# Shaping a nanobody against a DUF296 protein

The target is a DUF296 domain-containing protein from Bacteroidota, and the binder is a 113-residue nanobody. Every structure and outcome here is a model's prediction, plausible but untested by experiment.

Target sequence: MLSTVGEVKNYVIIFAKGDEAVSGMTEFAQKYNVKSGHYQAIGDALHIELGWFDYKRKEFLVIDVDSSEVTSFTGDLVWYKNKPVAHTHMTTSLRDGSVKGGHLLQLIVGPTLEVFVTVEPTPLYKKLDEEFNAGLIDPDLKK

Starting nanobody: QVQLQESGGGLVQAGGSLRLSCAASGNTSSIRAMGWYRQAPGKEREFVAAIFDPLYTVYADSVKGRFTISRDNAKNTVYLQMNSLKPEDTAVYYCASDNLEYWGQGTQVTVSS

Here is the predicted structure of the unmutated complex.
């Protein structure tokens, strides 16, 4: 699969204490008409919820993390059924130095989260893949 | 303080379809993921499907391509669309919340050959 390379725009989003980052990323994409982009961030969280499927135990888990340092935060913005979707994987460190990570479901910011966004020149869309039952980017999809 | 209620079970011929629903009530803001397990007579309960987000879903290998899980957050309801049903899908289907904290009472699905 291929995508064209062209001019990009860069944004910095500064989330304040109490902001929720997942909805904030989708609101940003809607407001600025971002049809594809990727981002990384650094900062702090008051509360984080991570999704994790344990394939060995066949259990769907939500991991709650209280106050922590966001050490990795990487994601993309694409569109699915006319709505922006922010897909983020992250790690966060606790006071004892241990690290938790996974698929981000919710992050309540505090005191700050600094997100650096690169907007791609070519719109990207997701399609529900019936073989894997997952939302996958389809570079040939025009909407 | 969360209640889960399944509905939509019944008797169907092989090759047919059913749609199960699981409605959550109570303190639903504490639920981020929901899913389905099933248990046939004399067998262990087994995982069927789970949904964290509209695009983060997981399925057991035995149902991939035939079953689809979806979610309506406005109604606090999760659905399981079951197509191309087989006699082997006969079981009581249970709805569960994340970390398996809350469970419904189950709904019977019977697939006749």
């Amino acid at each position: 699969m291929l995508s064209t390379v062209g001019e990009v725009k860069n944004y910095v989003i500064i989330f304040a204490k109490g902001d929720e980052a997942v909805s904030g990323m989708t609101e940003f994409a809607q407001k600025y008409n971002v049809k594809s982009g990727h981002y990384q961030a650094i900062g702090d969280a008051l509360h984080i919820e991570l999704g994790w499927f344990d394939y060995k135990r066949k259990e769907f888990l939500v991991i709650d993390v209280d106050s922590s340092e966001v050490t990795s935060f990487t994601g993309d913005l694409v569109w699915y059924k006319n709505k922006p979707v922010a897909h983020t994987h992250m790690t966060t460190s606790l006071r004892d130095g241990s690290v938790k990570g996974g698929h981000l479901l919710q992050l309540i910011v505090g005191p700050t989260l600094e997100v650096f966004v690169t907007v791609e020149p070519t719109p990207l869309y997701k399609k529900l893949d019936e073989e894997f039952n997952a939302g996958l980017i389809d570079p040939d999809l025009k909407k | 303080q969360v209640q889960l209620q399944e509905s939509g079970g019944g008797l169907v011929q092989a090759g047919g379809s059913l749609r199960l629903s699981c409605a959550a009530s109570g303190n639903t803001s504490s639920i981020r993921a929901m899913g389905w397990y099933r248990q046939a007579p004399g067998k262990e309960r087994e995982f069927v499907a789970a949904i964290f987000d509209p695009l983060y879903t997981v399925y057991a290998d035995s149902v991939k391509g035939r079953f689809t899980i979806s979610r309506d957050n406005a109604k606090n309801t999760v659905y399981l669309q079951m197509n191309s049903l087989k006699p082997e899908d006969t079981a009581v289907y249970y709805c569960a919340s994340d970390n398996l904290e809350y469970w419904g009472q189950g709904t019977q699905v019977t697939v006749s050959s």

Numbering is sequential along each chain, with no antibody scheme applied. Target residues are always labelled as such; all others are the binder's.

The starting design sits mainly against the target's strands. A33 in CDR1, framework Y37, A50 and F52 in CDR2, and D98 and L100 in CDR3 surround target F60, while N99 hydrogen-bonds to the backbone of target F60 and V62. R32 forms a salt bridge with target E49, and L55 lies against target Y80, V85, K126 and G135.

Each mutant is built from, and compared with, the incumbent, meaning the leading design at that point.

## 1. Mutant Y59G/A96V

The short version for Y59G/A96V: likely better binding. In CDR2, glycine gives up nearly all of the tyrosine's contact with target N133. In CDR3, valine reaches target F60, which alanine only grazed, and framework F47 also meets that ring. Fuller nonpolar packing may explain the gain, though the changes are not tested separately. This mutant becomes the incumbent.

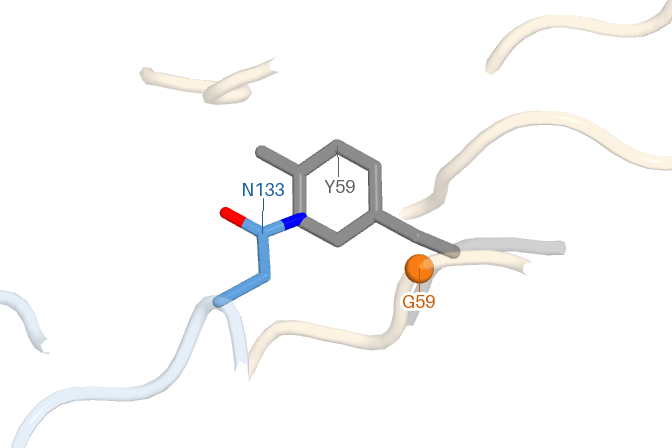
Y59G near target N133, with the old side chain gray, the new one orange and target residues blue, as in all close-ups. In every panel, a dashed line is a polar contact in that particular model; a bond that most other predictions lack is treated as absent in the text.

## 2. Mutant Y56Q/G59T

In the Y56Q/G59T variant, the binder's predicted hold on the target is far weaker. The model cannot place it reliably, so there are no new contacts to read. Y56 in CDR2 rests against target G51 and H103, and flexible, polar glutamine may be a poor substitute for its flat ring. Threonine at 59 could also contribute.

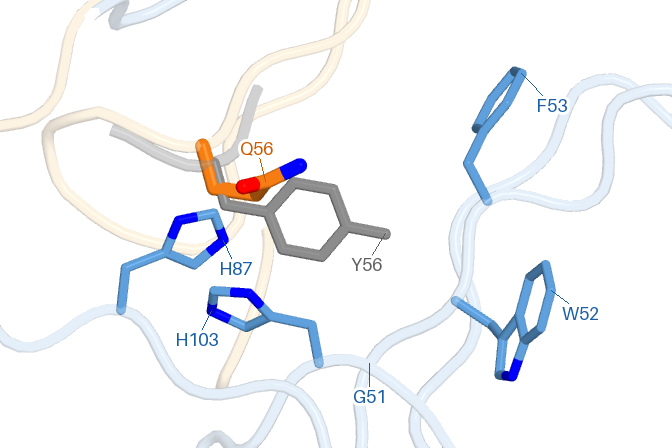
Y56Q with target G51, W52, F53, H87 and H103.

## 3. Mutant F52L/V58A

The interface after F52L/V58A is plausibly much less stable. F52 spans target G51, W52, F60, V62 and L105, but leucine keeps only target F60 and L105. Y37 and F47 also lose target F60. Alanine at 58 still touches target F53, as valine did, so the smaller side chain at 52 is the likelier cause.

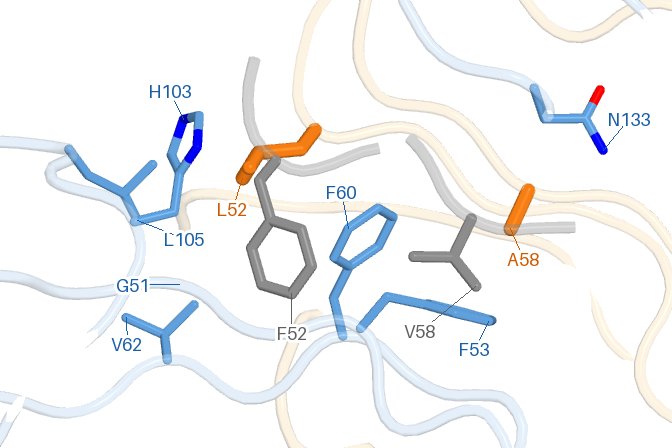
F52L and V58A with target residues including G51, F53, F60, V62 and L105.

## 4. Mutant N99W/L100Y

For N99W/L100Y, the short version is that binding is likely far worse. No dependable binding arrangement emerges. In the incumbent, N99 hydrogen-bonds to the backbone of target F60 and V62, and L100 leans on target E59. Bulky rings may keep CDR3 from approaching this strand closely enough for those bonds.

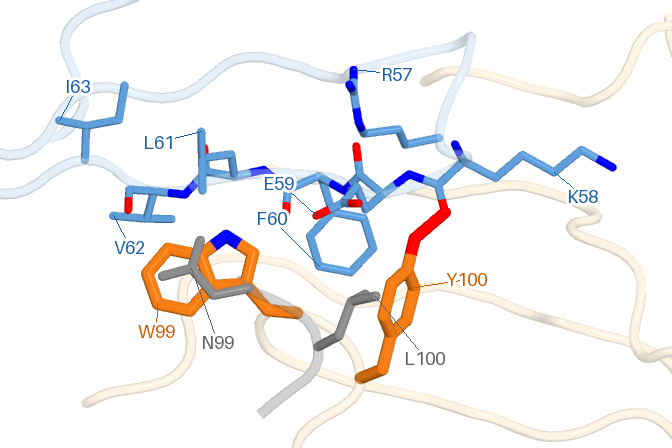
N99W and L100Y beside target R57 through I63.

## 5. Mutant A33S/F52L

With A33S/F52L, the modelled hold on the target is much weaker. Serine keeps alanine's contact with target F60, though it brings a polar hydroxyl to a nonpolar surface. Leucine picks up target H103 but loses target W52 and V62, and Y37 and F47 again part from target F60. The recurring losses cast suspicion on F52L.

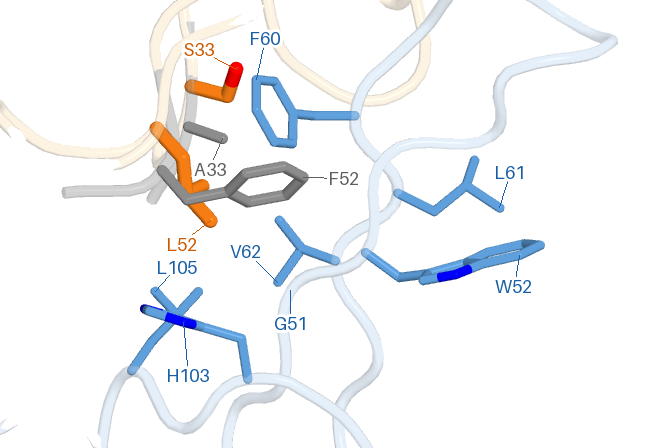
A33S and F52L with target residues including W52, F60, V62 and H103.

## 6. Mutant R32K/A33T

After R32K/A33T, the predicted interface is far less stable. The model settles on no clear placement. Lysine preserves the charge of R32 but lacks the broad guanidinium group that pairs well with target E49. Threonine adds a branch where A33 already meets target F60. Either CDR1 change could spoil the fit.

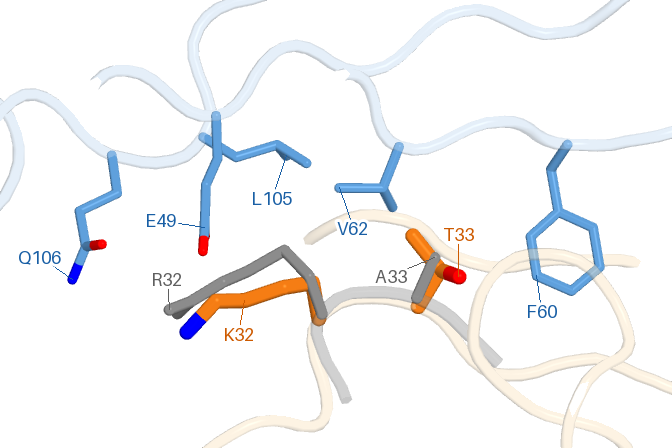
R32K and A33T with target E49, F60, V62, L105 and Q106.

## 7. Mutant A50M/V96Y

In short, A50M/V96Y likely binds far worse. Its position on the target is unresolved. A50 and V96 both touch target F60 with compact side chains, and enlarging them together probably crowds the space that ring occupies. Extra hydrophobic surface helps only where there is room for it.

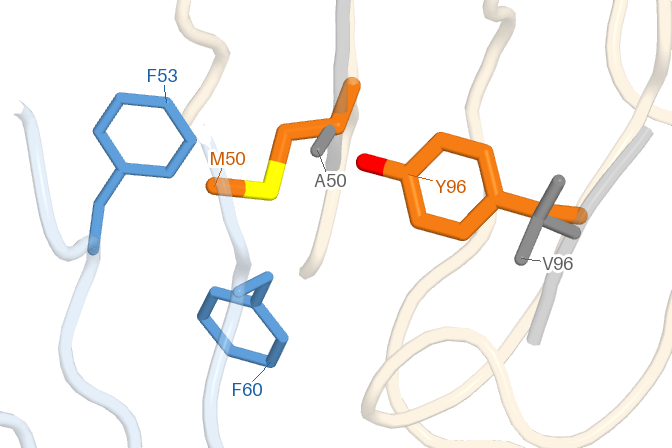
A50M and V96Y with target F53 and F60.

## 8. Mutant F52K/V96T

The F52K/V96T variant is expected to hold the target far more weakly. No credible complex is obtained. Lysine brings a charge to the largely nonpolar patch around target F60, V62 and L105, while threonine swaps a valine methyl for a hydroxyl beside target F60. Burying polar groups without partners is costly, which may explain the result.

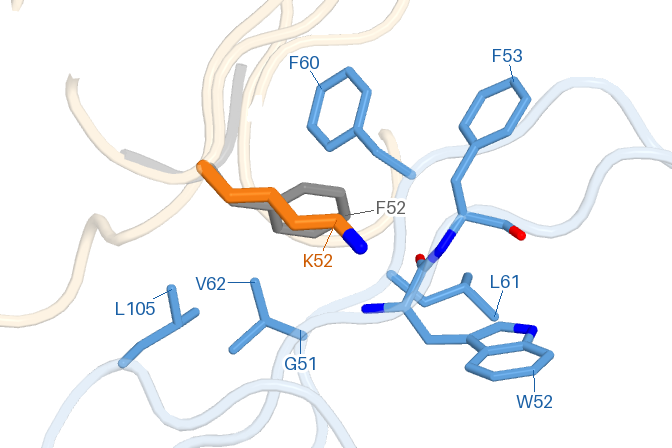
F52K with target G51, W52, F53, F60, L61, V62 and L105.

## 9. Mutant A33P/G59Y

The interface with A33P/G59Y is plausibly much less stable. The model finds no convincing way to seat it. Tyrosine at 59 was accommodated in the starting design, so proline is the stronger suspect. It removes a backbone NH and restricts the chain just where A33 meets target F60.

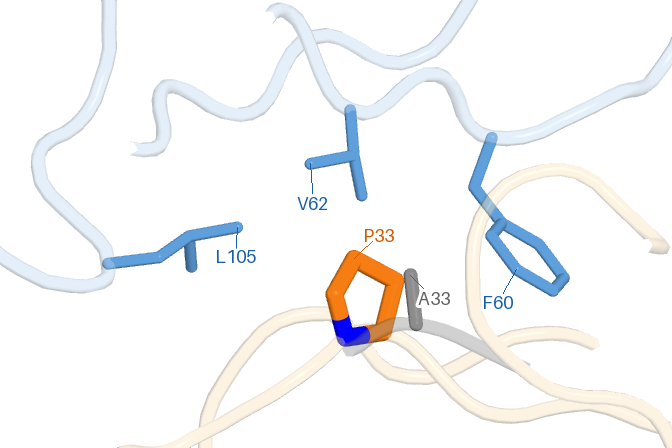
A33P with target F60, V62 and L105.

## 10. Mutant L55D/S97M

The short version for L55D/S97M: likely far worse binding. The binding geometry becomes uncertain. Aspartate removes the hydrophobic side chain that L55 lays against target Y80 and V85, and nearby target K126 apparently offers no rescue. Methionine also adds bulk in CDR3, where S97 only brushes target F60, so the cause may be shared.

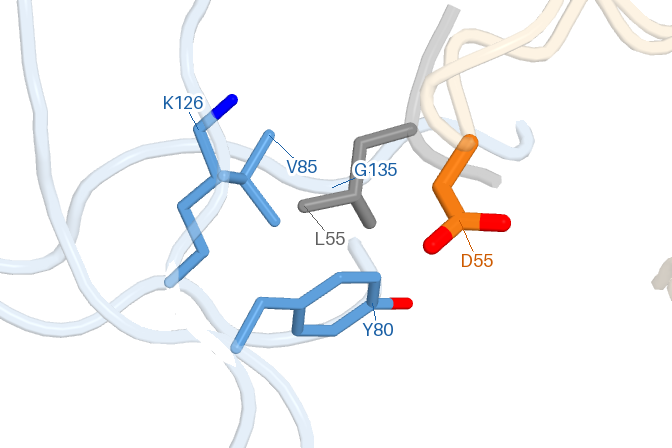
L55D with target Y80, V85, K126 and G135.

## 11. Mutant T57I/D98N

In the T57I/D98N variant, the predicted hold is about the same. Isoleucine trades threonine's hydrogen bond to the backbone of target N133 for packing against target L128 and N133. Asparagine keeps the contact D98 made with target V62 and adds target F60, while F52 loses target V62. These exchanges may cancel out. The incumbent stays.

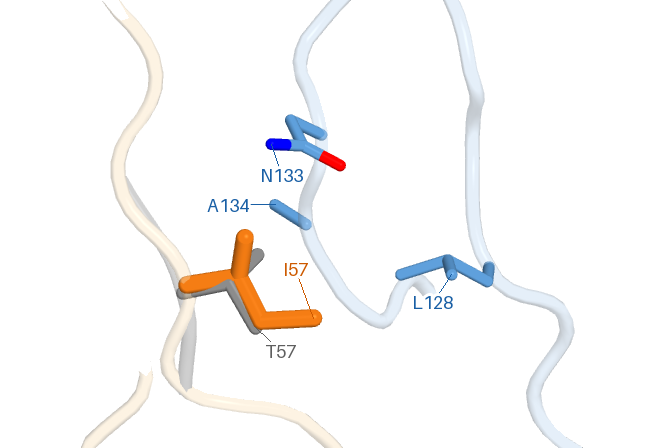
T57I with target L128, N133 and A134.

## 12. Mutant L55N/N99Y

L55N/N99Y leaves an interface that is plausibly far less stable. Again, no trustworthy complex emerges. Asparagine is uncharged but may still be too polar for target Y80 and V85, and tyrosine may be too large where N99 meets the target backbone. Both changes resemble ones in earlier mutants with the same outcome, but neither is isolated.

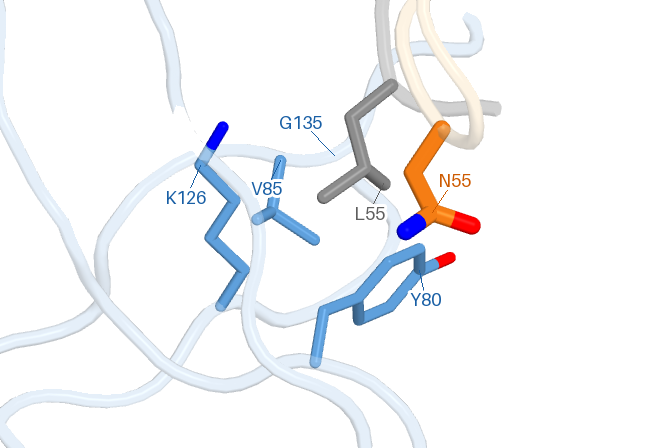
L55N with target Y80, V85, K126 and G135.

## 13. Mutant F52L/N99S

Briefly, F52L/N99S likely binds much worse. Leucine retains target G51, W52 and F60 but loses target V62 and L105. Serine keeps the hydrogen bond to target V62, yet the backbone pairing with target F60 disappears. A side-chain change can disturb a backbone bond by shifting the chain, although either substitution could be responsible here.

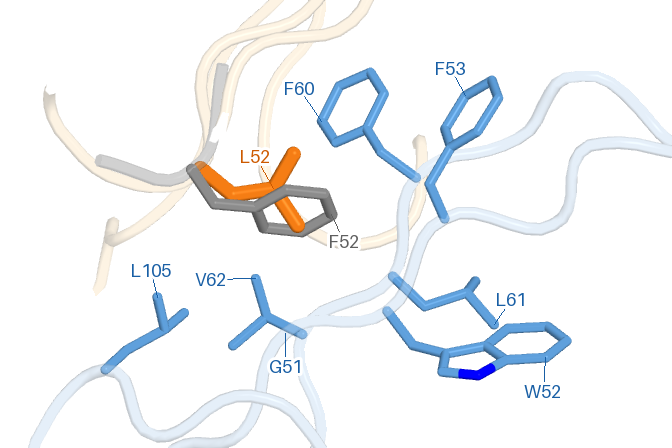
F52L with target G51, W52, F53, F60, L61, V62 and L105.

## 14. Mutant F52L/T57I

With F52L/T57I, the binder's computed hold is weaker. Isoleucine again exchanges a hydrogen bond for contact with target L128 and N133. Leucine loses target W52 and V62, and Y37 and F47 lose target F60. Since T57I made little net difference alongside D98N, leucine is the likelier liability. The contacts do not clearly explain why this drop is milder than for the other F52L mutants.

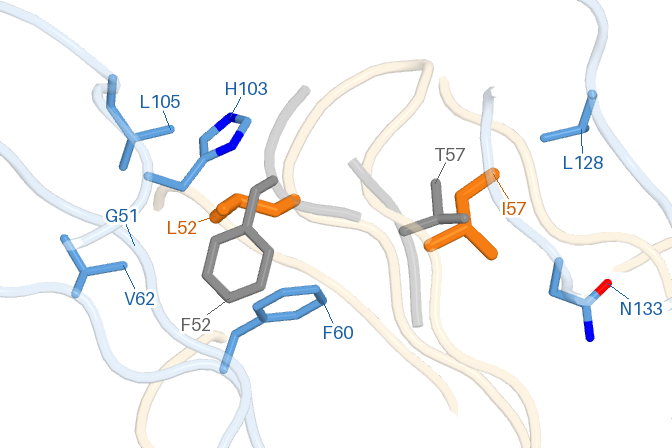
F52L and T57I with target residues including F60, V62, L105, L128 and N133.

## 15. Mutant F52W/L55F

The interface after F52W/L55F is plausibly more stable. Tryptophan gives up target V62 but reaches target F53 and hydrogen-bonds to the backbone of target L61, presumably through the ring NH that phenylalanine lacks. F55 keeps leucine's packing partners and adds target L128, though the backbone bond to target G135 goes. Y56 gains a hydrogen bond to the backbone of target G51.

Larger aromatic surfaces seem to suit this region, but the credit belongs to the pair. This mutant becomes the incumbent.

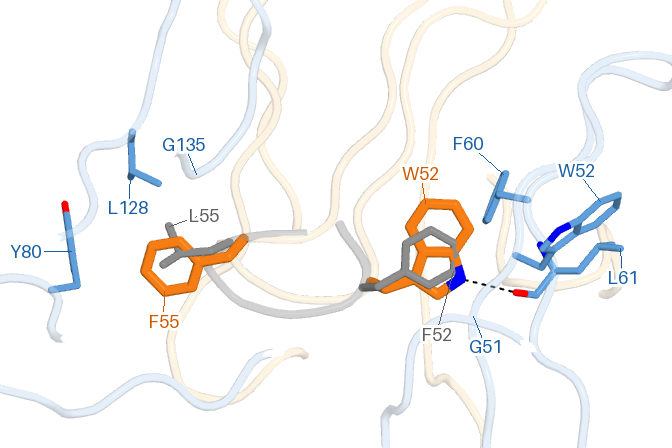
F52W and L55F with target G51, W52, F60, L61, Y80, L128 and G135.

## 16. Mutant W52L/V96A

The short version for W52L/V96A: likely far worse binding. Leucine loses target W52 and F53 and cannot replace the hydrogen bond to target L61. Alanine has no consistent target contact, whereas valine reached target F60. Y37 loses that ring too, and R32 loses a salt bridge to target D64. Shrinking both side chains probably leaves the center of the interface underfilled.

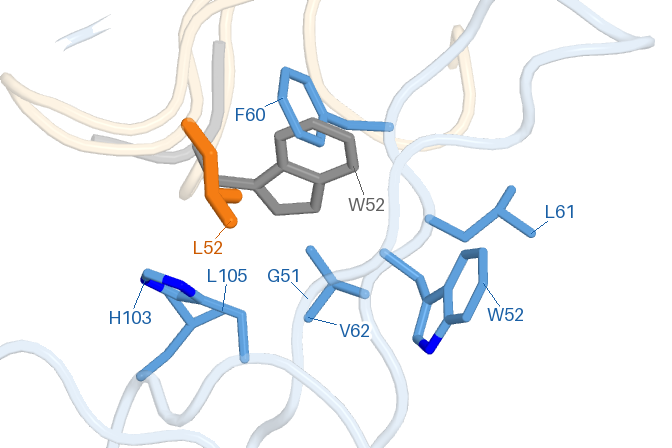
W52L with target G51, W52, F60, L61, V62, H103 and L105.

## The final design

The best design is mutant 15, which carries F52W/L55F/Y59G/A96V relative to the start. It is predicted to bind far better than the starting nanobody, with moderate confidence in the modelled interface.

Final sequence: QVQLQESGGGLVQAGGSLRLSCAASGNTSSIRAMGWYRQAPGKEREFVAAIWDPFYTVGADSVKGRFTISRDNAKNTVYLQMNSLKPEDTAVYYCVSDNLEYWGQGTQVTVSS

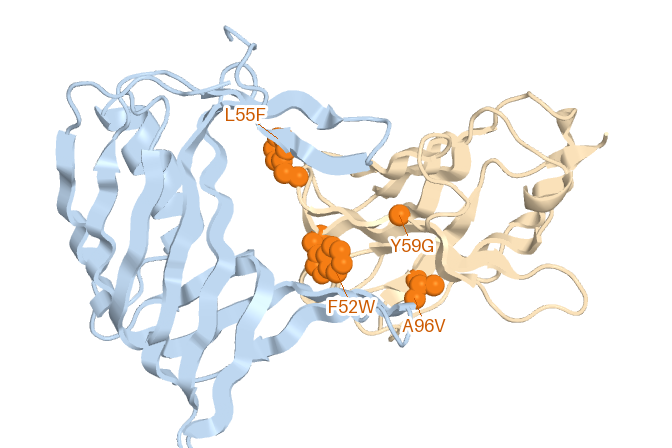
The whole final complex, with the target pale blue, the binder pale orange and side chains that differ from the start as orange spheres.

## What this target wants

Because every mutant combines changes, preferences at single positions are inferences. The predictions favor a close, mostly nonpolar enclosure for target F60: small residues at 33 and 50, valine at 96, and aromatic rings at 37 and 52. Position 52 has the most consistent evidence, since every mutant with leucine or lysine there falls behind, while the best design has tryptophan.

Around this center, they favor a large hydrophobic side chain at 55 against target Y80, V85 and L128, tyrosine at 56 beside target G51 and H103, and arginine at 32 for target E49 and D64. Asparagine at 99 suits the pairing with the target's strand backbone. Positions 57 and 98 appear more tolerant, and 59 can do without a side chain.

The predictions argue against shrinking 52, placing polar groups at 55 or against target F60, introducing proline at 33, and crowding 50, 96 or 99 with bulky side chains.